# A nanobody against the strand surface of a DUF1573 protein

The surface that the nanobody covered on its target, a bacterial DUF1573 domain-containing protein, consisted of β-strands bearing aromatic and small aliphatic side chains, bordered by loops carrying a tryptophan and several charged residues. Every structure and binding effect described here came from computation, and none was measured.

Target sequence: MKTLLTIVLAALLAAPIQFDKTVHDFGEISTKAGKQTCTFTVTNDSDEDLSIFAVVPSCGCTDVVWPRETIAPGKTGKITATYSNDEGVGTFDKTLTVYTSAQKKPIILHLKGSVTKNAK

Starting nanobody: EVQLVESGGGLVQTGDSLRLSCAASGSTSRIYEMAWFRQAPGKQRELVARVNRNGSPYYADFAKVRFTISRDTAKQTVYLQMSSLRPEDTAVYYCAVFGPHGAYWGQGTQVTVSS

Modelled complex:
């Protein structure tokens, strides 16, 4: 019938950068499982070089590594985050605030999970 | 909120040195990184150097031989020592700070390098 809906949906997804995910859920993890690491992949969908200016974790319980060099149009970069898993039993939701050259508003990424004593 | 005051820019000749300063005031306890960026007319803003809370620096490739970033944590001031300046270094230089609440940018200081 009409392709306008497809075009509008594509336009809503046509941001200058795209992440593979903005939430990483570790699920249930053991107090004994040690550090938990995940990766967020950013794609530069713009026609200009992308710089990641800074990635600021919400607390010292999260280490973060990000690309220092610019990311050319059509290329990807990886932000790697490591949760310490030393806060004890309970749920957690840690954030990374990502400042980039692509937009004024930062992107917020999440590391979530549930820590238990009884997980394997 | 954070206020940033840049100084030290100016007109110089090829081969000269300049030292840029940027003092942060206000709610500075949440500053995670301090940095210098530059933007030439018609060009994208690009990183020059940044320094974290521990004083560890990172430099863009064009800057790592000729420029030195440093941070005085007691004064919440970041410096950029620029040596062997070239005409392609002509730009507005911006101080920036990054924290969990947001990013703050200075108004910029002009550096012009004549041949």
């Amino acid at each position: 019938m009409k392709t306008l809906l497809t075009i509008v949906l594509a336009a809503l997804l046509a941001a200058p950068i795209q992440f593979d995910k903005t939430v990483h859920d570790f699920g249930e993890i053991s107090t004994k499982a040690g550090k938990q690491t995940c990766t967020f992949t950013v794609t530069n969908d713009s026609d200009e070089d992308l710089s990641i200016f800074a990635v600021v974790p919400s607390c010292g319980c999260t280490d973060v590594v990000w690309p220092r060099e610019t990311i050319a149009p059509g290329k990807t970069g990886k932000i790697t985050a490591t949760y310490s898993n030393d806060e004890g039993v309970g749920t957690f939701d840690k954030t990374l605030t990502v400042y980039t050259s692509a937009q004024k508003k930062p992107i917020i990424l999440h590391l979530k999970g549930s820590v238990t004593k009884n997980a394997k | 909120e954070v206020q940033l005051v840049e100084s030290g820019g100016g007109l110089v000749q090829t081969g000269d040195s300049l030292r840029l300063s940027c003092a942060a005031s206000g709610s500075t306890s949440r500053i995670y990184e301090m940095a210098w960026f530059r933007q030439a007319p018609g060009k994208q803003r690009e990183l020059v150097a940044r320094v974290n809370r521990n004083g560890s620096p990172y430099y863009a490739d064009f800057a790592k031989v000729r420029f030195t970033i440093s941070r005085d944590t007691a004064k919440q001031t970041v410096y950029l020592q620029m040596s062997s300046l070239r005409p392609e270094d002509t730009a507005v230089y911006y101080c920036a700070v990054f924290g969990p609440h947001g990013a703050y940018w200075g108004q910029g200081t002009q550096v012009t390098v004549s041949s």

Residues are numbered sequentially along each chain, without an antibody numbering scheme. Initially, binder Phe37, Phe98 and Trp105 gathered around target Phe53, while the backbone of the third complementarity-determining region (CDR3) hydrogen-bonded to target Tyr99. CDR1 lay against target Val56 and Pro57, and CDR2 against target Trp66 and Arg68. Each variant was made from the running best and compared with it.

## The CDR1 contacts

The mutation p.Glu33Leu replaced a CDR1 glutamate that only grazed target Phe53, Ala54 and Trp66. Computed binding rose sharply, and the variant became the running best. The leucine merely brushed target Trp66, so the gain probably came from removing a charge that was costly to shield from water beside a nonpolar surface.

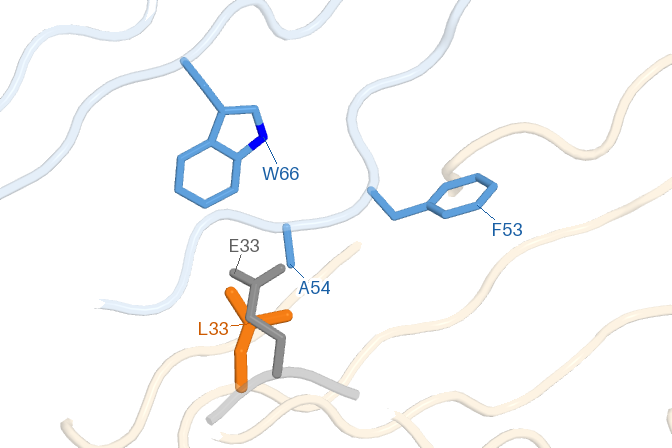
The p.Glu33Leu site, with the old side chain in gray, the new one in orange, and target Phe53, Ala54 and Trp66 in blue. These views use one predicted model apiece and draw its polar contacts as dashes; some don't hold up in repeat predictions, and the text doesn't count them.

Next to it, p.Tyr32Glu changed a tyrosine that rested on target Val56 and Pro57. This variant ranked lower and was set aside. Glutamate reached only Val56 of that pair, and a charged, flexible chain was presumably a poor substitute for a ring lying against proline.

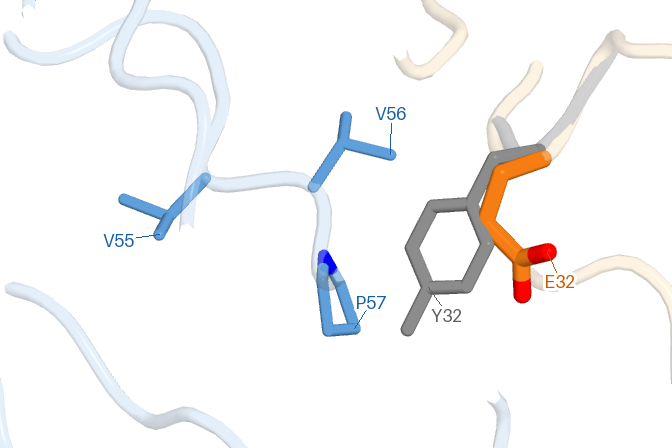
The p.Tyr32Glu site with target Val55, Val56 and Pro57.

## CDR3 and the target's aromatic patch

In p.Phe98Val/p.Gly99Ile, CDR3 gave up a phenylalanine that contacted target Phe53, Ala54 and Tyr99, and a glycine whose backbone bonded to that same tyrosine. The pair ranked far lower and was dropped. No reliable complex was predicted; lost aromatic packing, added bulk at the glycine, or both could have been responsible.

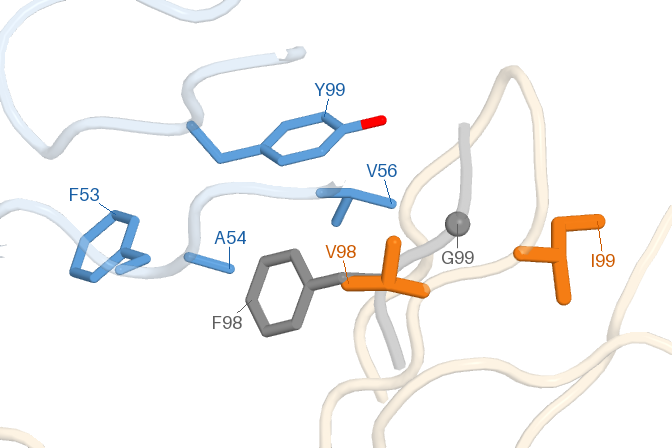
The p.Phe98Val/p.Gly99Ile variant laid onto the earlier pose, with target Phe53, Ala54, Val56 and Tyr99.

The variant p.Tyr58Asp/p.Phe98Val combined the same phenylalanine substitution with a change to the CDR2 tyrosine lying against target Arg68. Computed binding fell steeply, leaving the running best unchanged. Again the nanobody could not be placed with confidence. The shared mutation cast suspicion on losing binder Phe98, although neither variant isolated it.

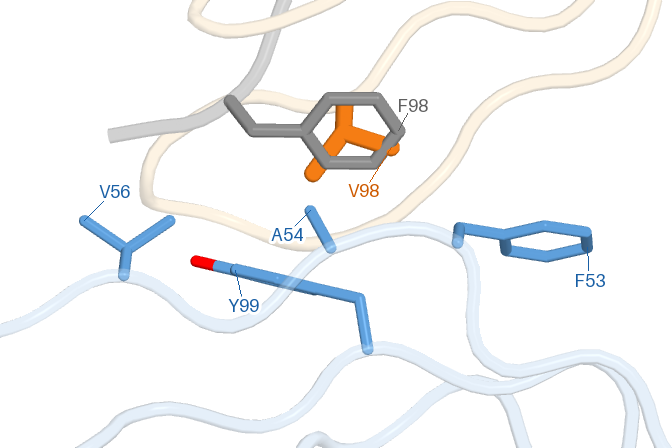
The p.Phe98Val site with target Phe53, Ala54, Val56 and Tyr99.

Further along CDR3, p.Gly102Val added a side chain where the backbone hydrogen-bonded to target Tyr99. It ranked lower and was not kept. The bond persisted, so the contacts did not explain the decline; a β-branched residue may have strained the loop.

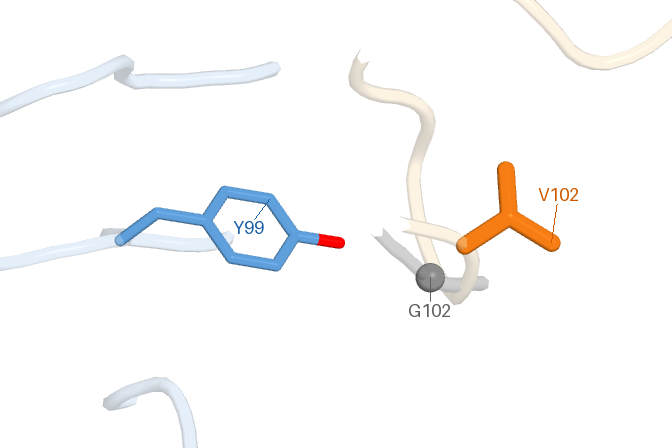
The p.Gly102Val site beside target Tyr99.

With p.Leu33Val/p.Phe98Leu, the changes fell on the leucine that brushed target Trp66 and the ring that met target Phe53, Ala54 and Tyr99. The variant ranked much lower and was discarded. In a shifted pose, binder Leu98 retained only target Tyr99, and binder Val33 grazed target Val56. Binder Tyr32 and Trp105 lost target Pro57 and Phe53, respectively. The ring may have helped seat the whole nanobody, though either mutation could have contributed.

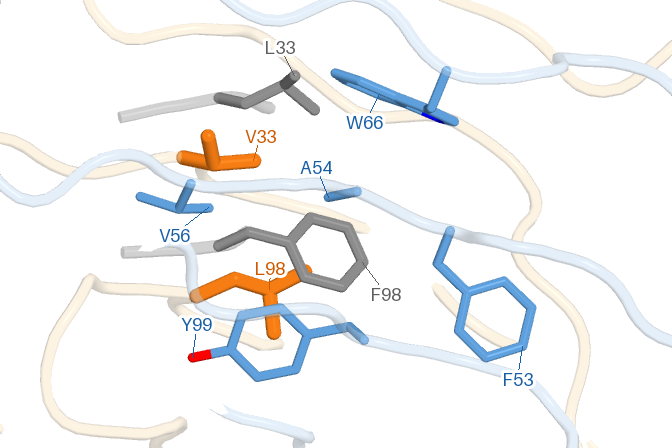
The p.Leu33Val/p.Phe98Leu sites with target Phe53, Ala54, Val56, Trp66 and Tyr99.

Both residues altered in p.Gly102Asn/p.Ala103Leu touched target Tyr99, the glycine through a backbone hydrogen bond and the alanine through packing. Computed binding dropped sharply, and neither change was retained. No dependable pose emerged, perhaps because this stretch of CDR3 had little room for larger side chains.

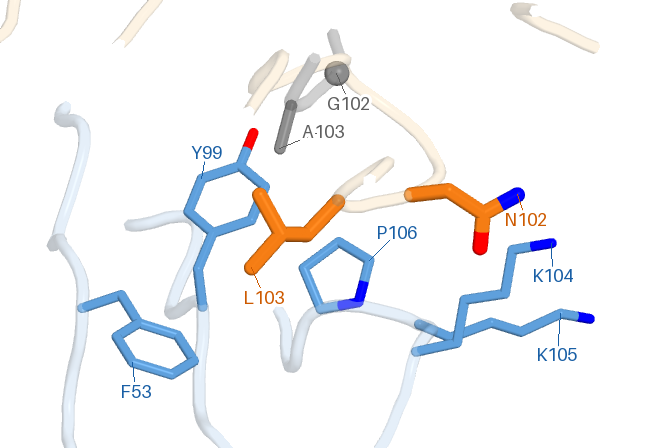
The p.Gly102Asn/p.Ala103Leu sites with target Phe53, Tyr99 and Lys104.

The single mutation p.Gly99Thr revisited the other CDR3 glycine bonded to target Tyr99. It ranked higher and was carried forward. The backbone bond remained and no new contact accounted for the gain, although threonine might have restricted the loop to a suitable shape.

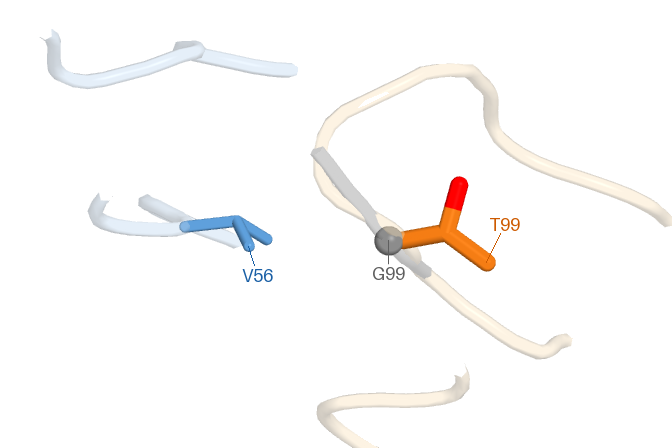
The p.Gly99Thr site beside target Val56.

In p.Pro57Ile/p.Gly102Ala, a CDR2 proline with no lasting target contact changed together with a CDR3 glycine bonded to target Tyr99. Computed binding went up, and both mutations entered the running best. Binder Ile57 made no stable contact either, binder Ala102 kept the backbone bond, and binder Tyr58 lost its hydrogen bond to target Arg68. These contacts left the gain unexplained. Alanine may have steadied a loop that accommodated valine poorly, but its effect was not isolated.

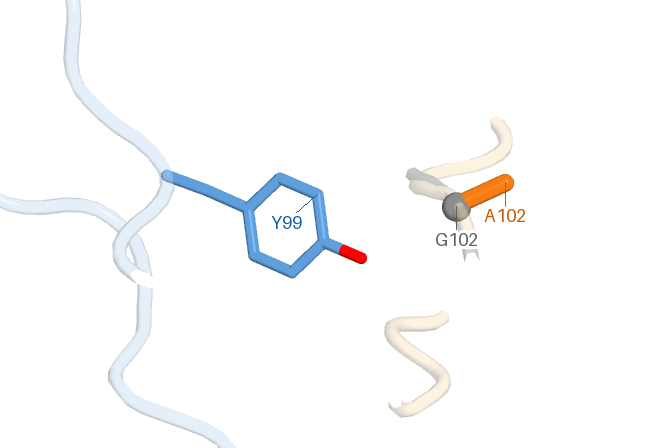
The p.Gly102Ala site beside target Tyr99.

## Packing across the strands

Back in CDR1, p.Tyr32Ile put a branched aliphatic residue in place of the ring covering target Val56 and Pro57. The variant ranked far lower and was abandoned. Its placement on the target was uncertain. Together with the glutamate result, this suggested that the tyrosine's shape mattered and that hydrophobicity alone was insufficient.

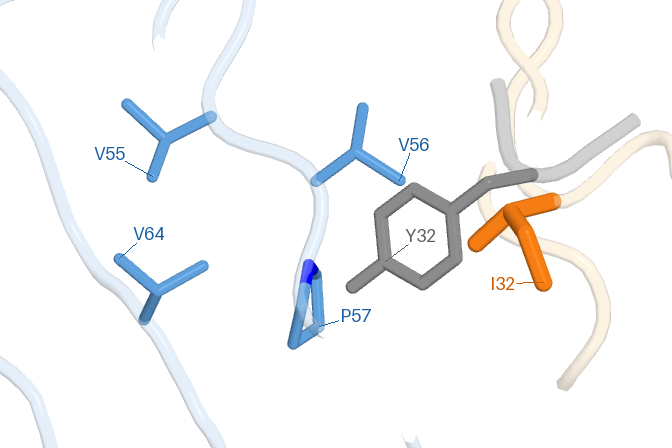
The p.Tyr32Ile site with target Val55, Val56, Pro57 and Val64.

The mutation p.Phe98Gly removed the side chain spanning target Phe53, Ala54 and Tyr99. A large fall in computed binding followed, so phenylalanine stayed. No convincing pose was found. Because nothing else had changed, this was the most direct evidence that the ring served as an anchor.

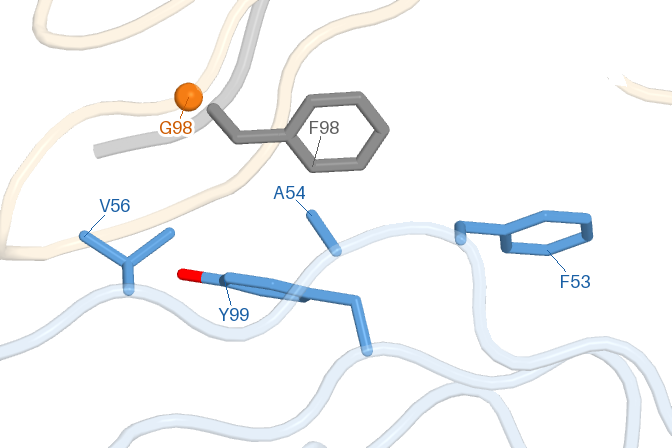
The p.Phe98Gly variant laid onto the earlier pose, with target Phe53, Ala54, Val56 and Tyr99.

The pair p.Tyr58Asp/p.Pro100Val replaced the tyrosine against target Arg68 and a CDR3 proline that touched target Val56 and bonded through its backbone to target Thr97. It ranked higher and became the running best. Binder Asp58 stayed against the arginine and formed a salt bridge with it, while binder Val100 kept the backbone bond without the packing. Elsewhere, binder Leu33 and Leu47 gained contact with target Ala54 and Arg68, respectively, and binder Arg45 made a backbone hydrogen bond to target Ser51. Charge pairing plausibly helped, though the two mutations could not be credited separately.

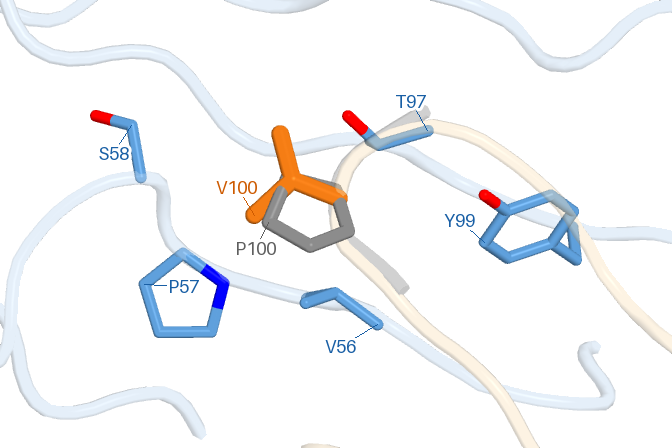
The p.Pro100Val site with target Val56, Pro57, Ser58, Thr97 and Tyr99.

In p.Ala102Met/p.Ala103Tyr, two CDR3 alanines were enlarged, the first bonded to target Tyr99 and the second resting on it. Computed binding went down markedly, and the alanines were kept. The nanobody moved, with methionine meeting target Lys104 and the new tyrosine contacting target Phe53, Tyr99, Thr100 and Lys104. Binder Gln44 gained target Thr70, but CDR1 lost target Ala54, Pro57 and Trp66. The added bulk apparently made new contacts at the expense of the established fit.

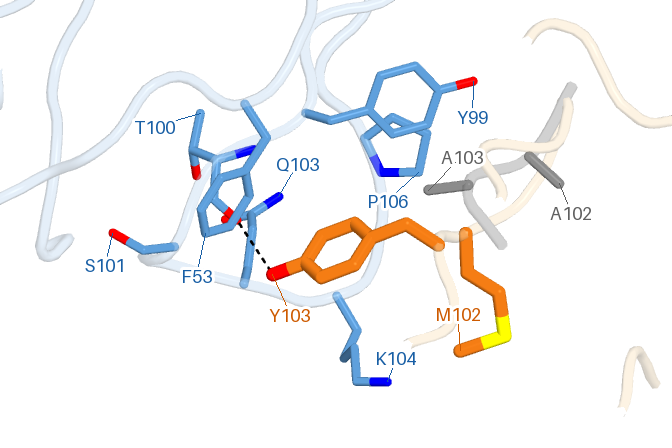
The p.Ala102Met/p.Ala103Tyr sites with target Phe53, Tyr99, Thr100 and Lys104.

The variant p.Leu33Asn/p.Phe98Arg substituted polar residues for the leucine against target Ala54 and Trp66 and the phenylalanine against target Phe53, Ala54 and Tyr99. It ranked much lower and went no further. No trustworthy arrangement was predicted, consistent with the cost of burying polar or charged groups on this patch.

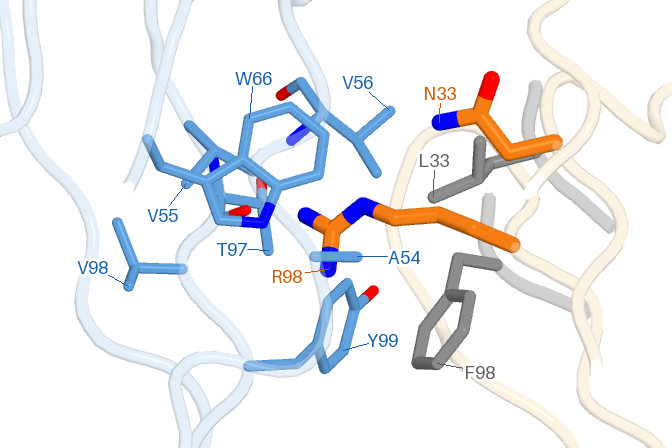
The p.Leu33Asn/p.Phe98Arg variant laid onto the earlier pose, with target Ala54, Val56, Trp66 and Tyr99.

With p.Ala102Gly/p.Ala103Pro, the alanines at target Tyr99 became residues with unusual backbone preferences. Computed binding declined, and the running best stood. Both positions kept their contacts, but the backbone bond of binder Val100 switched from target Thr97 to Tyr99. Binder Gln44 and Arg45 also lost hydrogen bonds to target Asp49 and Ser51, suggesting that a change in loop shape had reached the framework contacts.

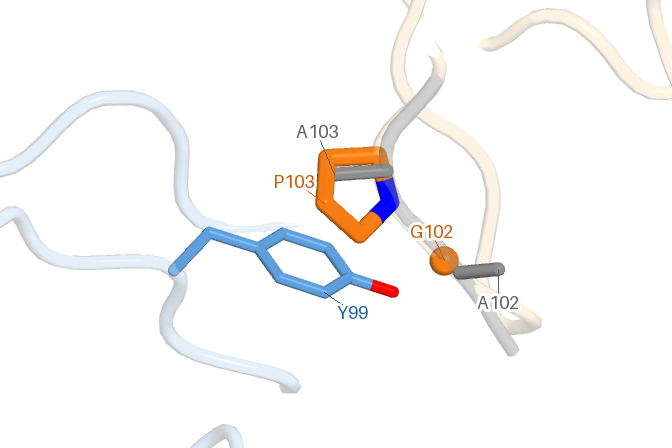
The p.Ala102Gly/p.Ala103Pro sites beside target Tyr99.

## The charged rim and the adjoining core

Neither residue changed in p.Met34Ser/p.Asn52Arg, one in CDR1 and one in CDR2, had a persistent target contact. The variant ranked higher, and both mutations were adopted. Binder Arg52 formed a salt bridge with target Asp63, hydrogen-bonded to the backbone of target Val64 and lay against target Trp66. Binder Gln44 and Val100 added hydrogen bonds to target Ser101 and Tyr99, respectively. The arginine's reach and charge offered the likeliest explanation, although the serine, still without a stable contact, could have acted indirectly.

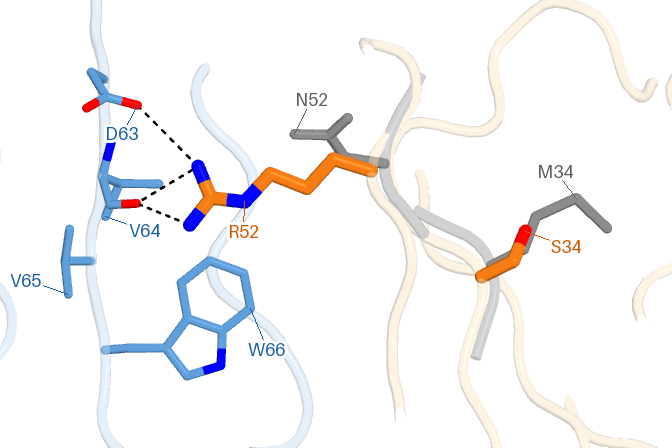
The p.Met34Ser/p.Asn52Arg sites with target Asp63, Val64, Val65 and Trp66.

The pair p.Leu33Tyr/p.Val100Ile enlarged the leucine on target Ala54 and Trp66 and the valine that now touched target Val56 and bonded to target Thr97 and Tyr99. Computed binding was essentially unchanged, so the running best stayed. The tyrosine met target Val56 and Trp66, and the isoleucine added target Ser58 but lost the bond to target Tyr99. Binder Asp58 regained a salt bridge to target Arg68 that had lapsed, while binder Arg52 lost target Val64 and Trp66. Gains and losses may have cancelled.

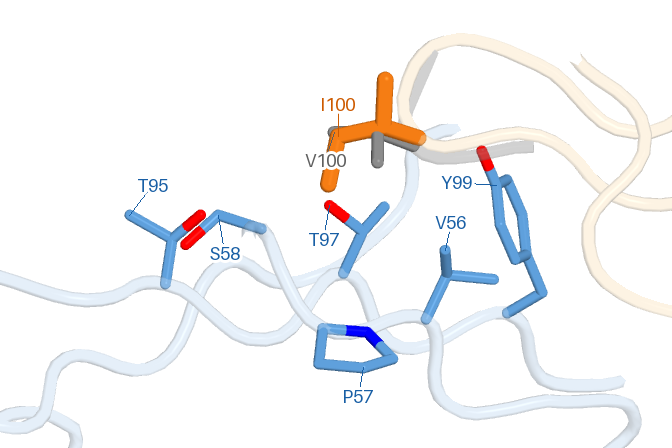
The p.Val100Ile site with target Val56, Ser58, Thr97 and Tyr99.

In p.Asp58Trp/p.Thr99Ile, hydrophobic residues replaced the aspartate against target Arg68 and the threonine whose backbone bonded to target Tyr99. The result ranked far lower and was not pursued. The binding orientation was unresolved. Both variants with isoleucine at binder position 99 had behaved this way, but each carried another mutation, and here the bulky tryptophan might also have interfered.

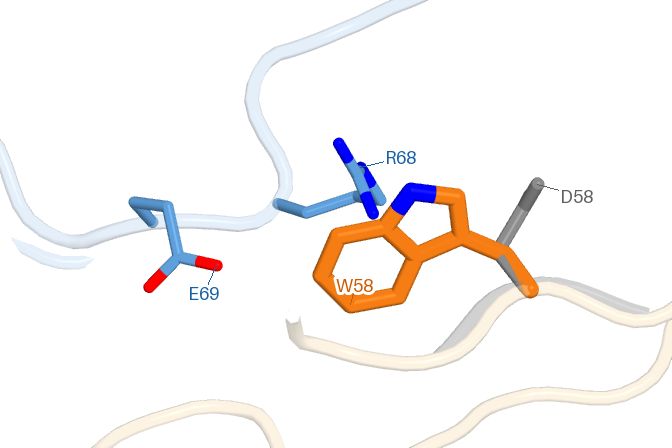
The p.Asp58Trp site, with the variant laid onto the earlier pose, beside target Arg68 and Glu69.

The variant p.Phe98Val/p.His101Phe exchanged the ring on target Phe53, Ala54 and Tyr99 and a CDR3 histidine that only skimmed that tyrosine. Computed binding fell heavily, and the variant was rejected. No secure pose was obtained, so a phenylalanine further along the loop apparently could not stand in for binder Phe98.

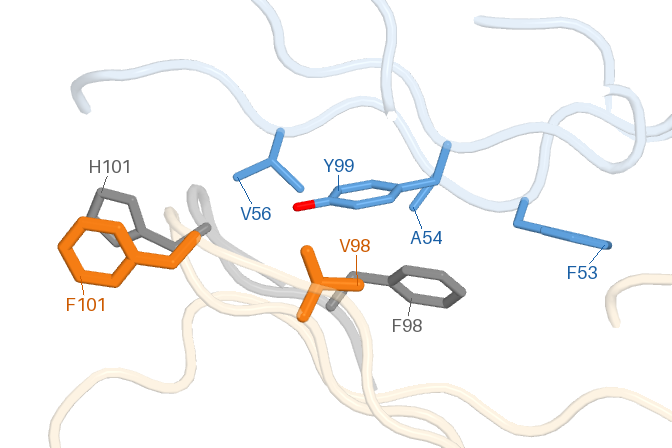
The p.Phe98Val/p.His101Phe sites with target Phe53, Ala54, Val56 and Tyr99.

## The interface as a whole

The overall best design carried p.Glu33Leu/p.Met34Ser/p.Asn52Arg/p.Pro57Ile/p.Tyr58Asp/p.Gly99Thr/p.Pro100Val/p.Gly102Ala. It ranked far higher than the starting nanobody, and its interface was predicted with confidence.

Final sequence: EVQLVESGGGLVQTGDSLRLSCAASGSTSRIYLSAWFRQAPGKQRELVARVRRNGSIDYADFAKVRFTISRDTAKQTVYLQMSSLRPEDTAVYYCAVFTVHAAYWGQGTQVTVSS

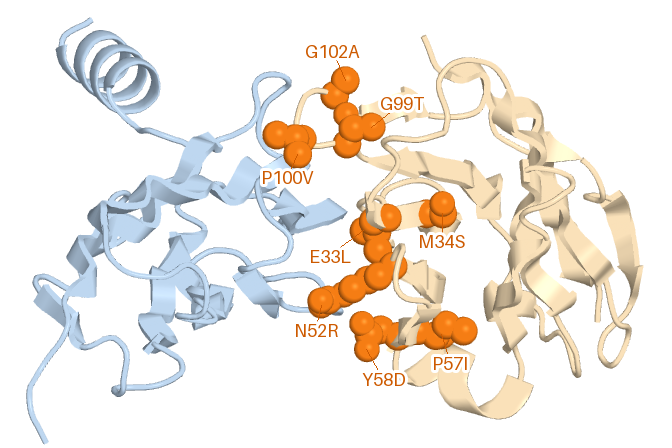
The final complex, with the target in pale blue, the binder in pale orange and side chains that differ from the start as orange spheres.

The predictions favored a binder with aromatic anchors: Phe98 on target Phe53, Ala54 and Tyr99, and Tyr32 on target Val56 and Pro57. Framework Phe37 and Trp105 of the binder also covered target Phe53 but were never varied. At binder position 33, leucine was strongly preferred to glutamate, and tyrosine was tolerated in one pair.

CDR3 held target Thr97 and Tyr99 largely through its backbone, and did best with binder Thr99, Val100 and small alanines at 102 and 103. At the rim, the favored design offered complementary charges, with binder Arg52 facing target Asp63 and binder Asp58 near target Arg68, although each arrived with another mutation and the latter salt bridge came and went.

The predictions argued against replacing either aromatic anchor, placing charge on the nonpolar center, or exceeding alanine's size at binder position 102. Bulk at binder position 103 and isoleucine at 99 also appeared unfavorable, on the weaker evidence of paired mutations.